# Fitting a helical minibinder to a polysaccharide deacetylase

This site on a Firehammervirus polysaccharide deacetylase posed a mixed chemical problem. Methionine, leucine and aromatic side chains lay among charged residues and exposed loop backbone, so a binder had to cover greasy surface without leaving polar groups stranded from water.

Target sequence: MSEIIMIHEVNDKVLKAVESLDPDSIITFDDGLYTQFHYRSHFALFKRVIFFVNPSIICESSEKQSKEYIQCYNAHKKAFKGCFENYMTLDQIQQISRENMYNFEIGSHSYNHKYFKDSKSLIKDIQDSLDFFENHNIPIKSFCFPYNQDSRKPHFIQAVKLKFKDLDIFGNNRVPIESKF

Starting minibinder, 93 residues: MSEEERYRRALRGLRELASSEALRNVMGFLTPEERAEVRRALRAARTFDEYYDAYALFLDFAQGVPGLSKRQRRQVVELASKLVAILDIAAGQ

Predicted complex (target, then binder):
Amino acid sequence: MSEIIMIHEVNDKVLKAVESLDPDSIITFDDGLYTQFHYRSHFALFKRVIFFVNPSIICESSEKQSKEYIQCYNAHKKAFKGCFENYMTLDQIQQISRENMYNFEIGSHSYNHKYFKDSKSLIKDIQDSLDFFENHNIPIKSFCFPYNQDSRKPHFIQAVKLKFKDLDIFGNNRVPIESKF
Amino acid sequence: MSEEERYRRALRGLRELASSEALRNVMGFLTPEERAEVRRALRAARTFDEYYDAYALFLDFAQGVPGLSKRQRRQVVELASKLVAILDIAAGQ
Repeated sequence: MSEIIMIHEVNDKVLKAVESLDPDSIITFDDGLYTQFHYRSHFALFKRVIFFVNPSIICESSEKQSKEYIQCYNAHKKAFKGCFENYMTLDQIQQISRENMYNFEIGSHSYNHKYFKDSKSLIKDIQDSLDFFENHNIPIKSFCFPYNQDSRKPHFIQAVKLKFKDLDIFGNNRVPIESKF
Repeated sequence: MSEEERYRRALRGLRELASSEALRNVMGFLTPEERAEVRRALRAARTFDEYYDAYALFLDFAQGVPGLSKRQRRQVVELASKLVAILDIAAGQ
């Protein structure tokens, strides 16, 4: 079975580790950070590359975007305060979606990057994200649990599968890229 | 820069990439039949979309090549990076 790799921010350690990964690995990015867009060509030879994004933390415009490196934790702190400058813009997400020559696809990370208390609120948030992507002509074939919440609430996996039968489900079934350093 | 000018510059870049060292370095990884198909597509290409499809064909073949070394993978990534830079010009990034 292909290994599924979890990546947040992209830095030199990530780029070096990626050179040693089996090209049959599935690459997954969480949170829609700008460095994922910037370095996307480094992932051109993998059979499947999924960028999991949350519509609620998309950068508003290129004019507001910071292209500086940031760790995921610090980007999230700024997002909590309403600053989304370290995330991809909608235009960049749409560009990735169109770059099918690289086996790139966009996936749902739910609408709001939350730790959900019950499956009903999770399912609603996923549906809200699917509606957003449909409205912007971004095809979605997969969902990834924010915070790998399936690790603590594995019964959510079945609930999501029953409601969204055509989605591939990701989360705690992934290996963090840091384990490859 | 206008959208028309962005696409003109991108098309020029795609055309120049077709005769680049970056592409020459990786064409040998393909079978003779695959190489011929990519070269035919590049020679026939005139529009942005036609060049895009020709490079997509190359990458599709390259992803199927068994046993590429780390160095060979870096050479394909170098081509992909030049291509991304051109696509970014067209998109206004």

All structures and binding outcomes here were computed, and none was measured. The binder met the target mainly through helices 4 and 5. Each candidate made one or two swaps in the running best and was compared with it.

## p.Leu59Glu + p.Val77Leu

Binder Leu59, in helix 4, lay against target Met101 and Tyr102, while Val77, in helix 5, touched target His42. With both swaps introduced, the predicted complex was far weaker. The binder adopted a different pose, with Glu59 lacking a stable partner and Leu77 meeting target Lys81. Charge on a greasy patch was a plausible cause, though neither swap was tested alone.

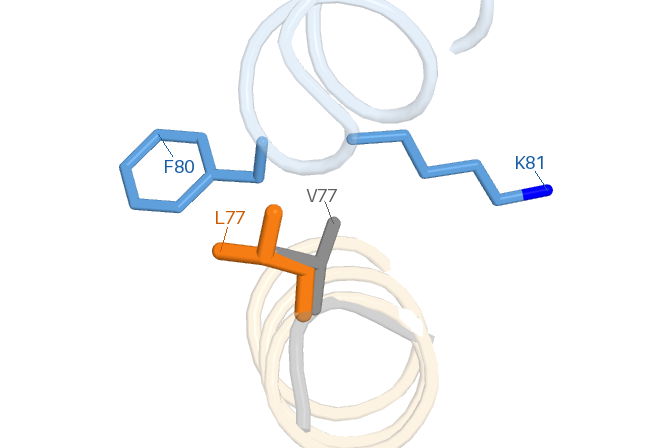
Binder p.Val77Leu near target Phe80 and Lys81, with the old binder overlaid on the new pose (old side chain gray, new orange, target residues blue). The close-ups each come from a single predicted structure, whose polar contacts are dashed; only those that persist from model to model count as bonds in the text.

## p.Ala56Asp

Binder Ala56, in helix 4, rested against target Met101. The predicted outcome for aspartate, compared with the running best, was a large loss. No reliable pose emerged. Burying a carboxylate against methionine would probably strip away its water without supplying a polar partner.

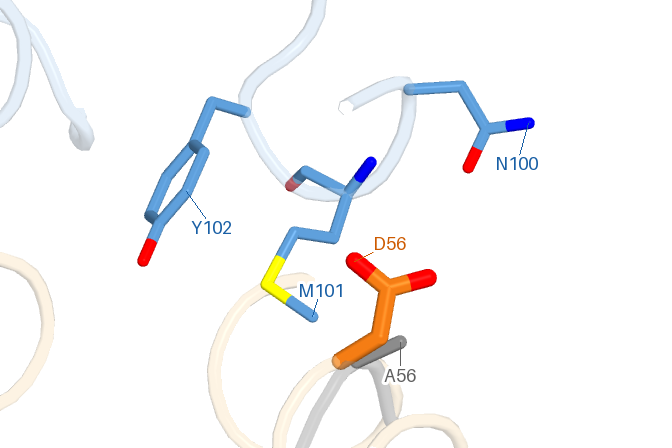
Binder p.Ala56Asp, overlaid on the earlier pose, near target Asn100, Met101 and Tyr102.

## p.Val84Ala

Binder Val84, in helix 5, contacted target Arg40, Ser41 and Tyr102. For alanine, the prediction was a gain of affinity, making this the running best. The Ala84 backbone hydrogen-bonded to target Tyr102, and binder Tyr52 gained bonds to the backbone of target Asn100 and Met101. The smaller side chain probably let the helices settle closer.

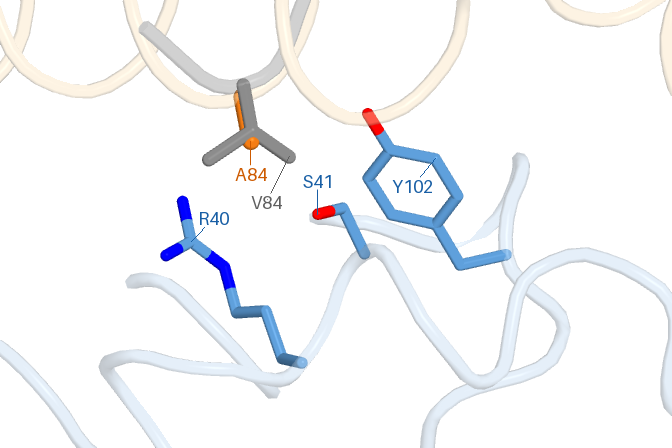
Binder p.Val84Ala beside target Arg40, Ser41 and Tyr102.

## p.Leu59Ile + p.Asp60Arg

In helix 4, binder Leu59 touched target Met101 and Tyr102, whereas binder Asp60 had no lasting contact. Relative to the running best, the pair strengthened the modelled association and was carried forward. Ile59 kept leucine's partners. Arg60 touched target Met101 and hydrogen-bonded to target Asn103 and the Asn100 and Tyr102 backbone. Either swap could have improved the fit to this loop.

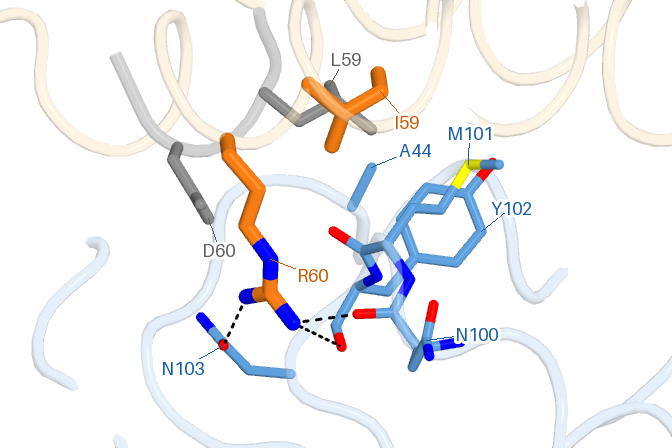
Binder p.Leu59Ile + p.Asp60Arg beside target Ala44 and Asn100 through Asn103.

## p.Ala18Val + p.Arg60Lys

Binder Ala18, in helix 1, had no stable target partner, while Arg60 bonded to the target's Met101 loop. With these swaps, the predicted complex was about as tight, and neither was kept. Neither new residue held a target contact, suggesting that arginine's hydrogen bonds were dispensable. The earlier gain may instead have come from Ile59 or the changed charge.

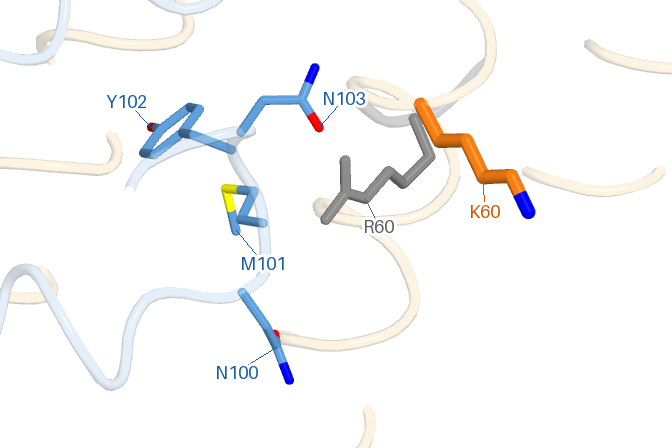
Binder p.Arg60Lys near target Asn100 through Asn103.

## p.Gln63Arg + p.Leu87Ile

Binder Gln63, in helix 4, touched target Leu45 and bonded to the backbone of target Ala44 and Met101. Binder Leu87, in helix 5, grazed target Gln95, Glu99 and Met101. The computed outcome was a gain, and both swaps joined the running best. Arg63 kept glutamine's contacts, added packing against target Tyr102 and Asn103, and hydrogen-bonded to the latter. Ile87 remained peripheral. Arginine's reach and hydrogen-bond donors plausibly helped it span both loops, although its effect was not isolated.

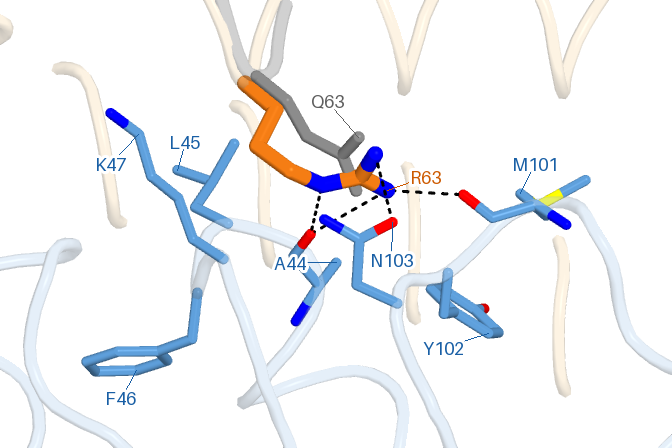
Binder p.Gln63Arg among target Ala44, Leu45 and Met101 through Asn103.

## p.Val76Pro + p.Ala91Leu

In helix 5, binder Val76 leaned on target Leu45, and Ala91 brushed target Gln95. The prediction was a loss of affinity. Pro76 scarcely reached Leu45, although Leu91 made fuller contact with Gln95. Proline lacks the backbone amide hydrogen that helices use, so it may have disturbed this segment.

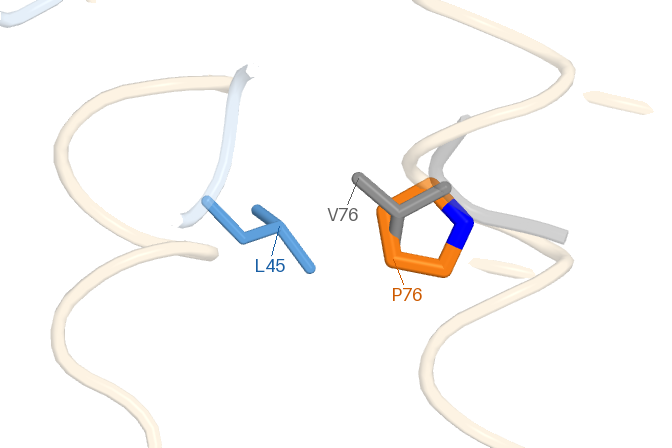
Binder p.Val76Pro beside target Leu45.

## p.Leu83Lys + p.Gln93Asn

Binder Leu83, in helix 5, touched target Met101. The binder's terminal Gln93 lay against target Phe37 and Gln92 and hydrogen-bonded to target Gln92 and Gln95. The swaps greatly weakened the predicted association. Both new residues kept the same partners, so the contacts did not explain the loss. Lysine's charge beside methionine was one possible cost.

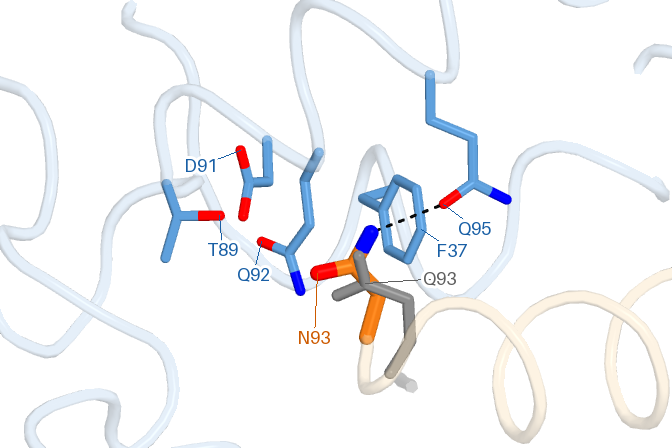
Binder p.Gln93Asn near target Phe37, Gln92 and Gln95.

## p.Ala80Val + p.Ala91Gln

In helix 5, binder Ala80 skimmed target Ser41, Ala44 and Tyr102, and Ala91 skimmed target Gln95. With both enlarged, the modelled complex was about as tight as before. Val80 and Gln91 sat more fully against those partners, and Gln91 bonded to target Arg98. Extra contact brought no evident benefit, and the running best stood.

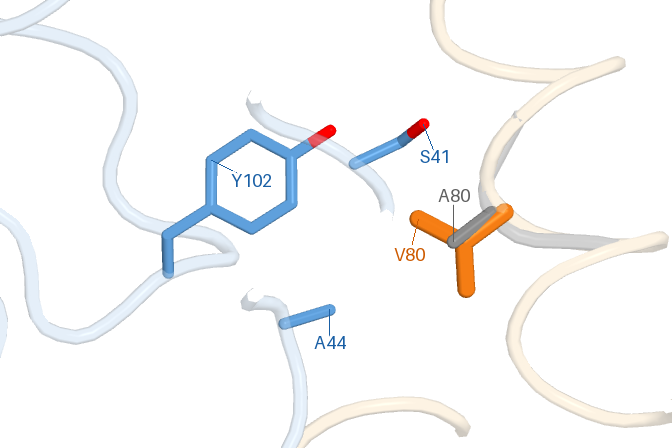
Binder p.Ala80Val beside target Ser41, Ala44 and Tyr102.

## p.Arg73Ala + p.Ile87Val

Binder Arg73, in helix 5, touched target Leu45 and bonded to the target's Glu19 backbone. Binder Ile87 grazed target Gln95, Glu99 and Met101. The predicted outcome was a wash, so neither swap was kept. Ala73 lost the bond and only brushed Leu45, while Val87 stayed marginal. Neither old side chain appeared essential.

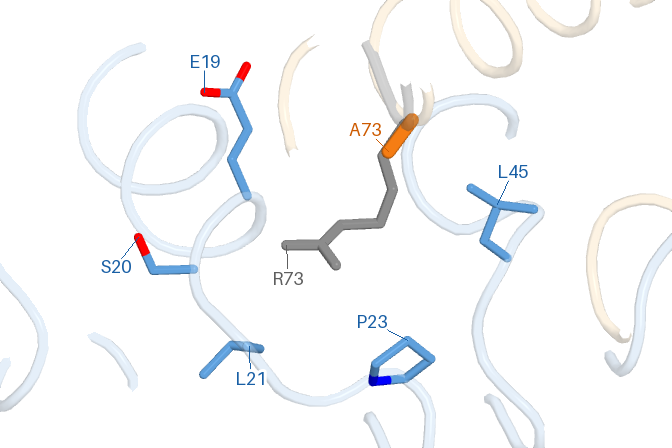
Binder p.Arg73Ala near target Glu19, Pro23 and Leu45.

## p.Val77His + p.Gln93Trp

Binder Val77 touched target His42, and Gln93 engaged target Phe37, Gln92 and Gln95. Predicted affinity fell. His77 bonded to the His42 backbone and also reached target Leu45. Trp93 spread onto target Asp91 but lost glutamine's hydrogen bonds, and binder Tyr52 and Asp88 lost bonds too. Added bulk may have disrupted polar pairing, with either swap responsible.

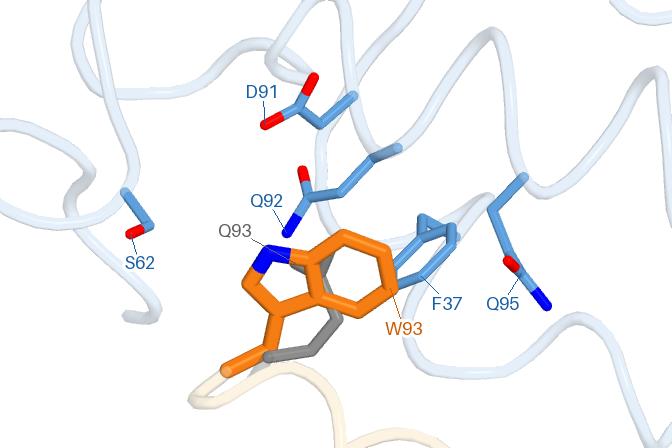
Binder p.Gln93Trp near target Phe37, Asp91, Gln92 and Gln95.

## p.Arg63Ala + p.Ala80Asn

Binder Arg63 bridged the target's Leu45 and Met101 loops, while Ala80 lightly touched target Ser41, Ala44 and Tyr102. The pair sharply weakened the computed association. Ala63 retained only a glancing contact with Leu45, and Asn80 stayed marginal. Losing the bridge was the likeliest cause, though an unpaired amide at position 80 could have contributed.

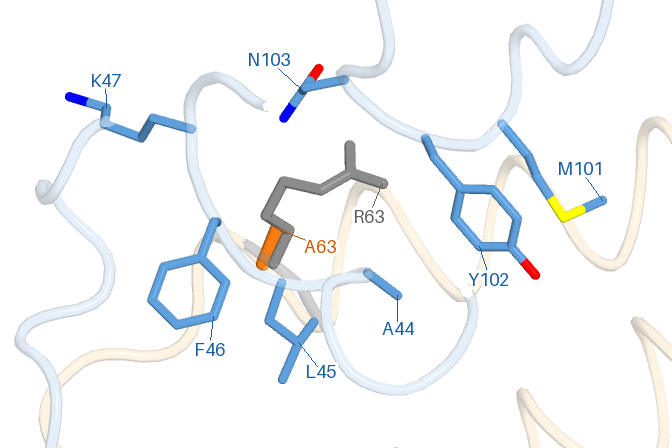
Binder p.Arg63Ala among target Ala44, Leu45 and Met101 through Asn103.

## p.Ala56Val + p.Leu68Met

Binder Ala56 rested on target Met101, and Leu68, in a binder loop, grazed target Leu45. With these swaps, the predicted complex was no tighter or weaker, and the running best stood. Val56 contacted target Asn100 as well as Met101, while Met68 remained peripheral. Set beside the aspartate result, this suggested that position 56 tolerated modest bulk better than negative charge.

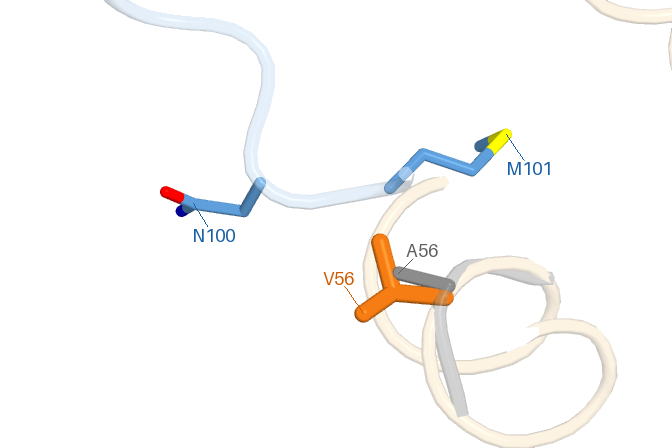
Binder p.Ala56Val beside target Asn100 and Met101.

## p.Tyr52Leu + p.Ala84Val

Binder Tyr52, in helix 4, covered target Met101 and bonded to the target's Asn100 backbone. Binder Ala84 by now only brushed target Arg40, Ser41 and Tyr102. The computed outcome was a loss. Leu52 gave up the bond and most of the Met101 contact, while Val84 pressed against alanine's neighbours. Valine had already fared worse than alanine there, so tyrosine's share was uncertain.

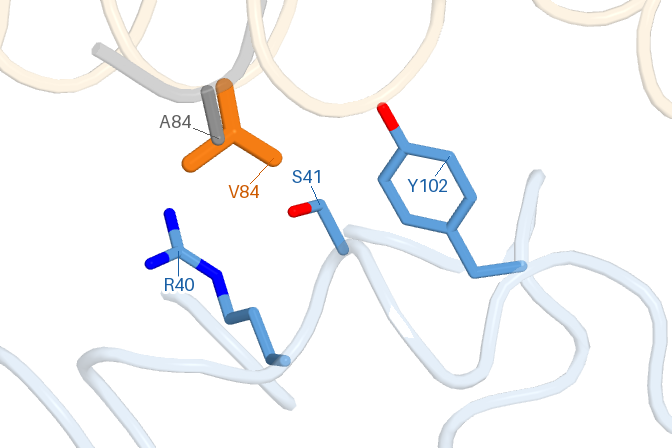
Binder p.Ala84Val beside target Arg40, Ser41 and Tyr102.

## p.Ala62Met

Binder Ala62, in helix 4, just reached target Leu45. For methionine, the prediction was essentially unchanged affinity, and it was not kept. Met62 settled against Leu45, but ordering a flexible side chain may have offset the added packing.

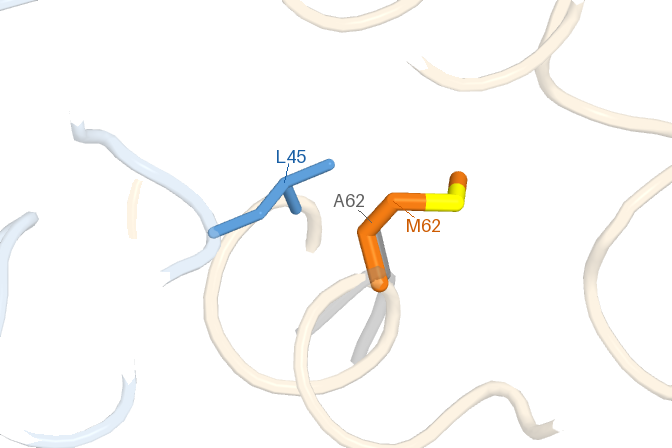
Binder p.Ala62Met beside target Leu45.

## p.Ala62Ile + p.Lys70Leu

Binder Ala62 grazed target Leu45, while Lys70, in helix 5, touched target Glu19 and hydrogen-bonded to target Ser20. The pair left the modelled association about the same and was not retained. Ile62 hardly engaged Leu45, and Leu70 kept the Glu19 contact without the bond. That bond was probably worth little, perhaps because water competed for it.

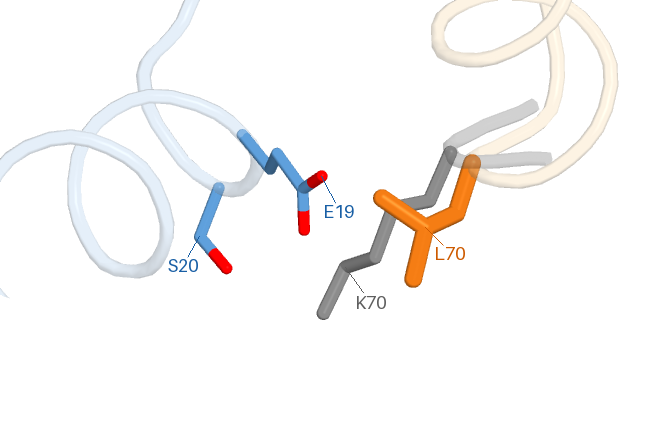
Binder p.Lys70Leu near target Glu19 and Ser20.

## p.Ala62Ile + p.Ala84Leu

Binder Ala62 lightly touched target Leu45, and Ala84 skimmed target Arg40, Ser41 and Tyr102. With both swaps introduced, the predicted complex was weaker. Both larger residues made fuller contact with those partners, but binder Arg63 lost its bond to the target's Ala44 backbone. Since Ile62 had been tolerated in the preceding candidate, Leu84 was the likelier cause, perhaps propping the surfaces apart.

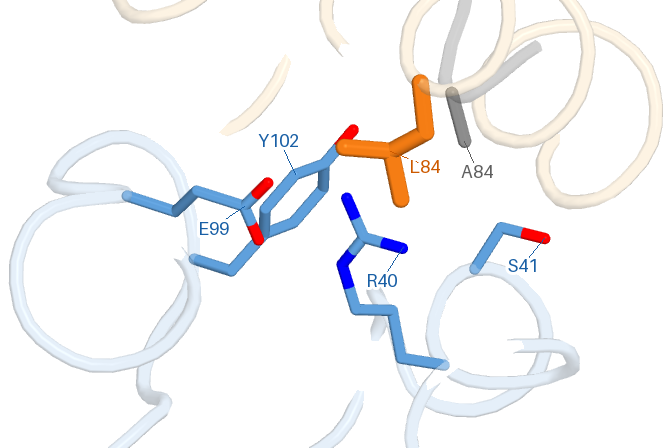
Binder p.Ala84Leu beside target Arg40, Ser41, Glu99 and Tyr102.

## The resulting design

The overall best carried p.Leu59Ile + p.Asp60Arg + p.Gln63Arg + p.Val84Ala + p.Leu87Ile. Its interface was confidently modelled, and its predicted binding was far better than that of the start.

Final sequence: MSEEERYRRALRGLRELASSEALRNVMGFLTPEERAEVRRALRAARTFDEYYDAYALFIRFARGVPGLSKRQRRQVVELASKLAAIIDIAAGQ

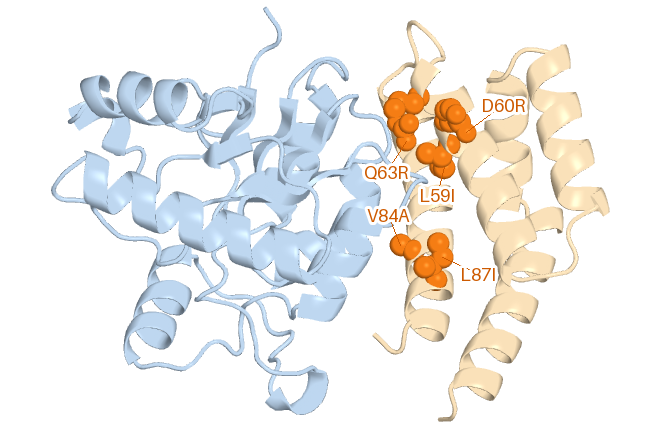
The final complex, with the target pale blue, the binder pale orange and side chains that differ from the start as orange spheres.

## What this target wanted

The predictions favored uncharged, largely nonpolar cover for target Met101, supplied by binder Tyr52, Ala56, Ile59 and Leu83. They favored arginine at binder position 63, bridging the target's Leu45 and Met101 loops, and alanine at 84, where larger residues made more contact yet fared worse. Arginine and lysine served about equally at 60.

Around this core, binder Val76 and Val77 met target Leu45 and His42, and binder Gln93 supplied hydrogen bonds. Binder Arg74 and Asp88 formed salt bridges with target Glu19 and Arg40, respectively, but were never varied. Binder positions 62, 70, 73 and 87 appeared tolerant.

The predictions most directly disfavored aspartate at 56 and bulk at 84. With less certainty, because the swaps came in pairs, they also argued against charge at 59 or 83, proline at 76, larger residues at 77 or 93, and trimming Arg63 to alanine.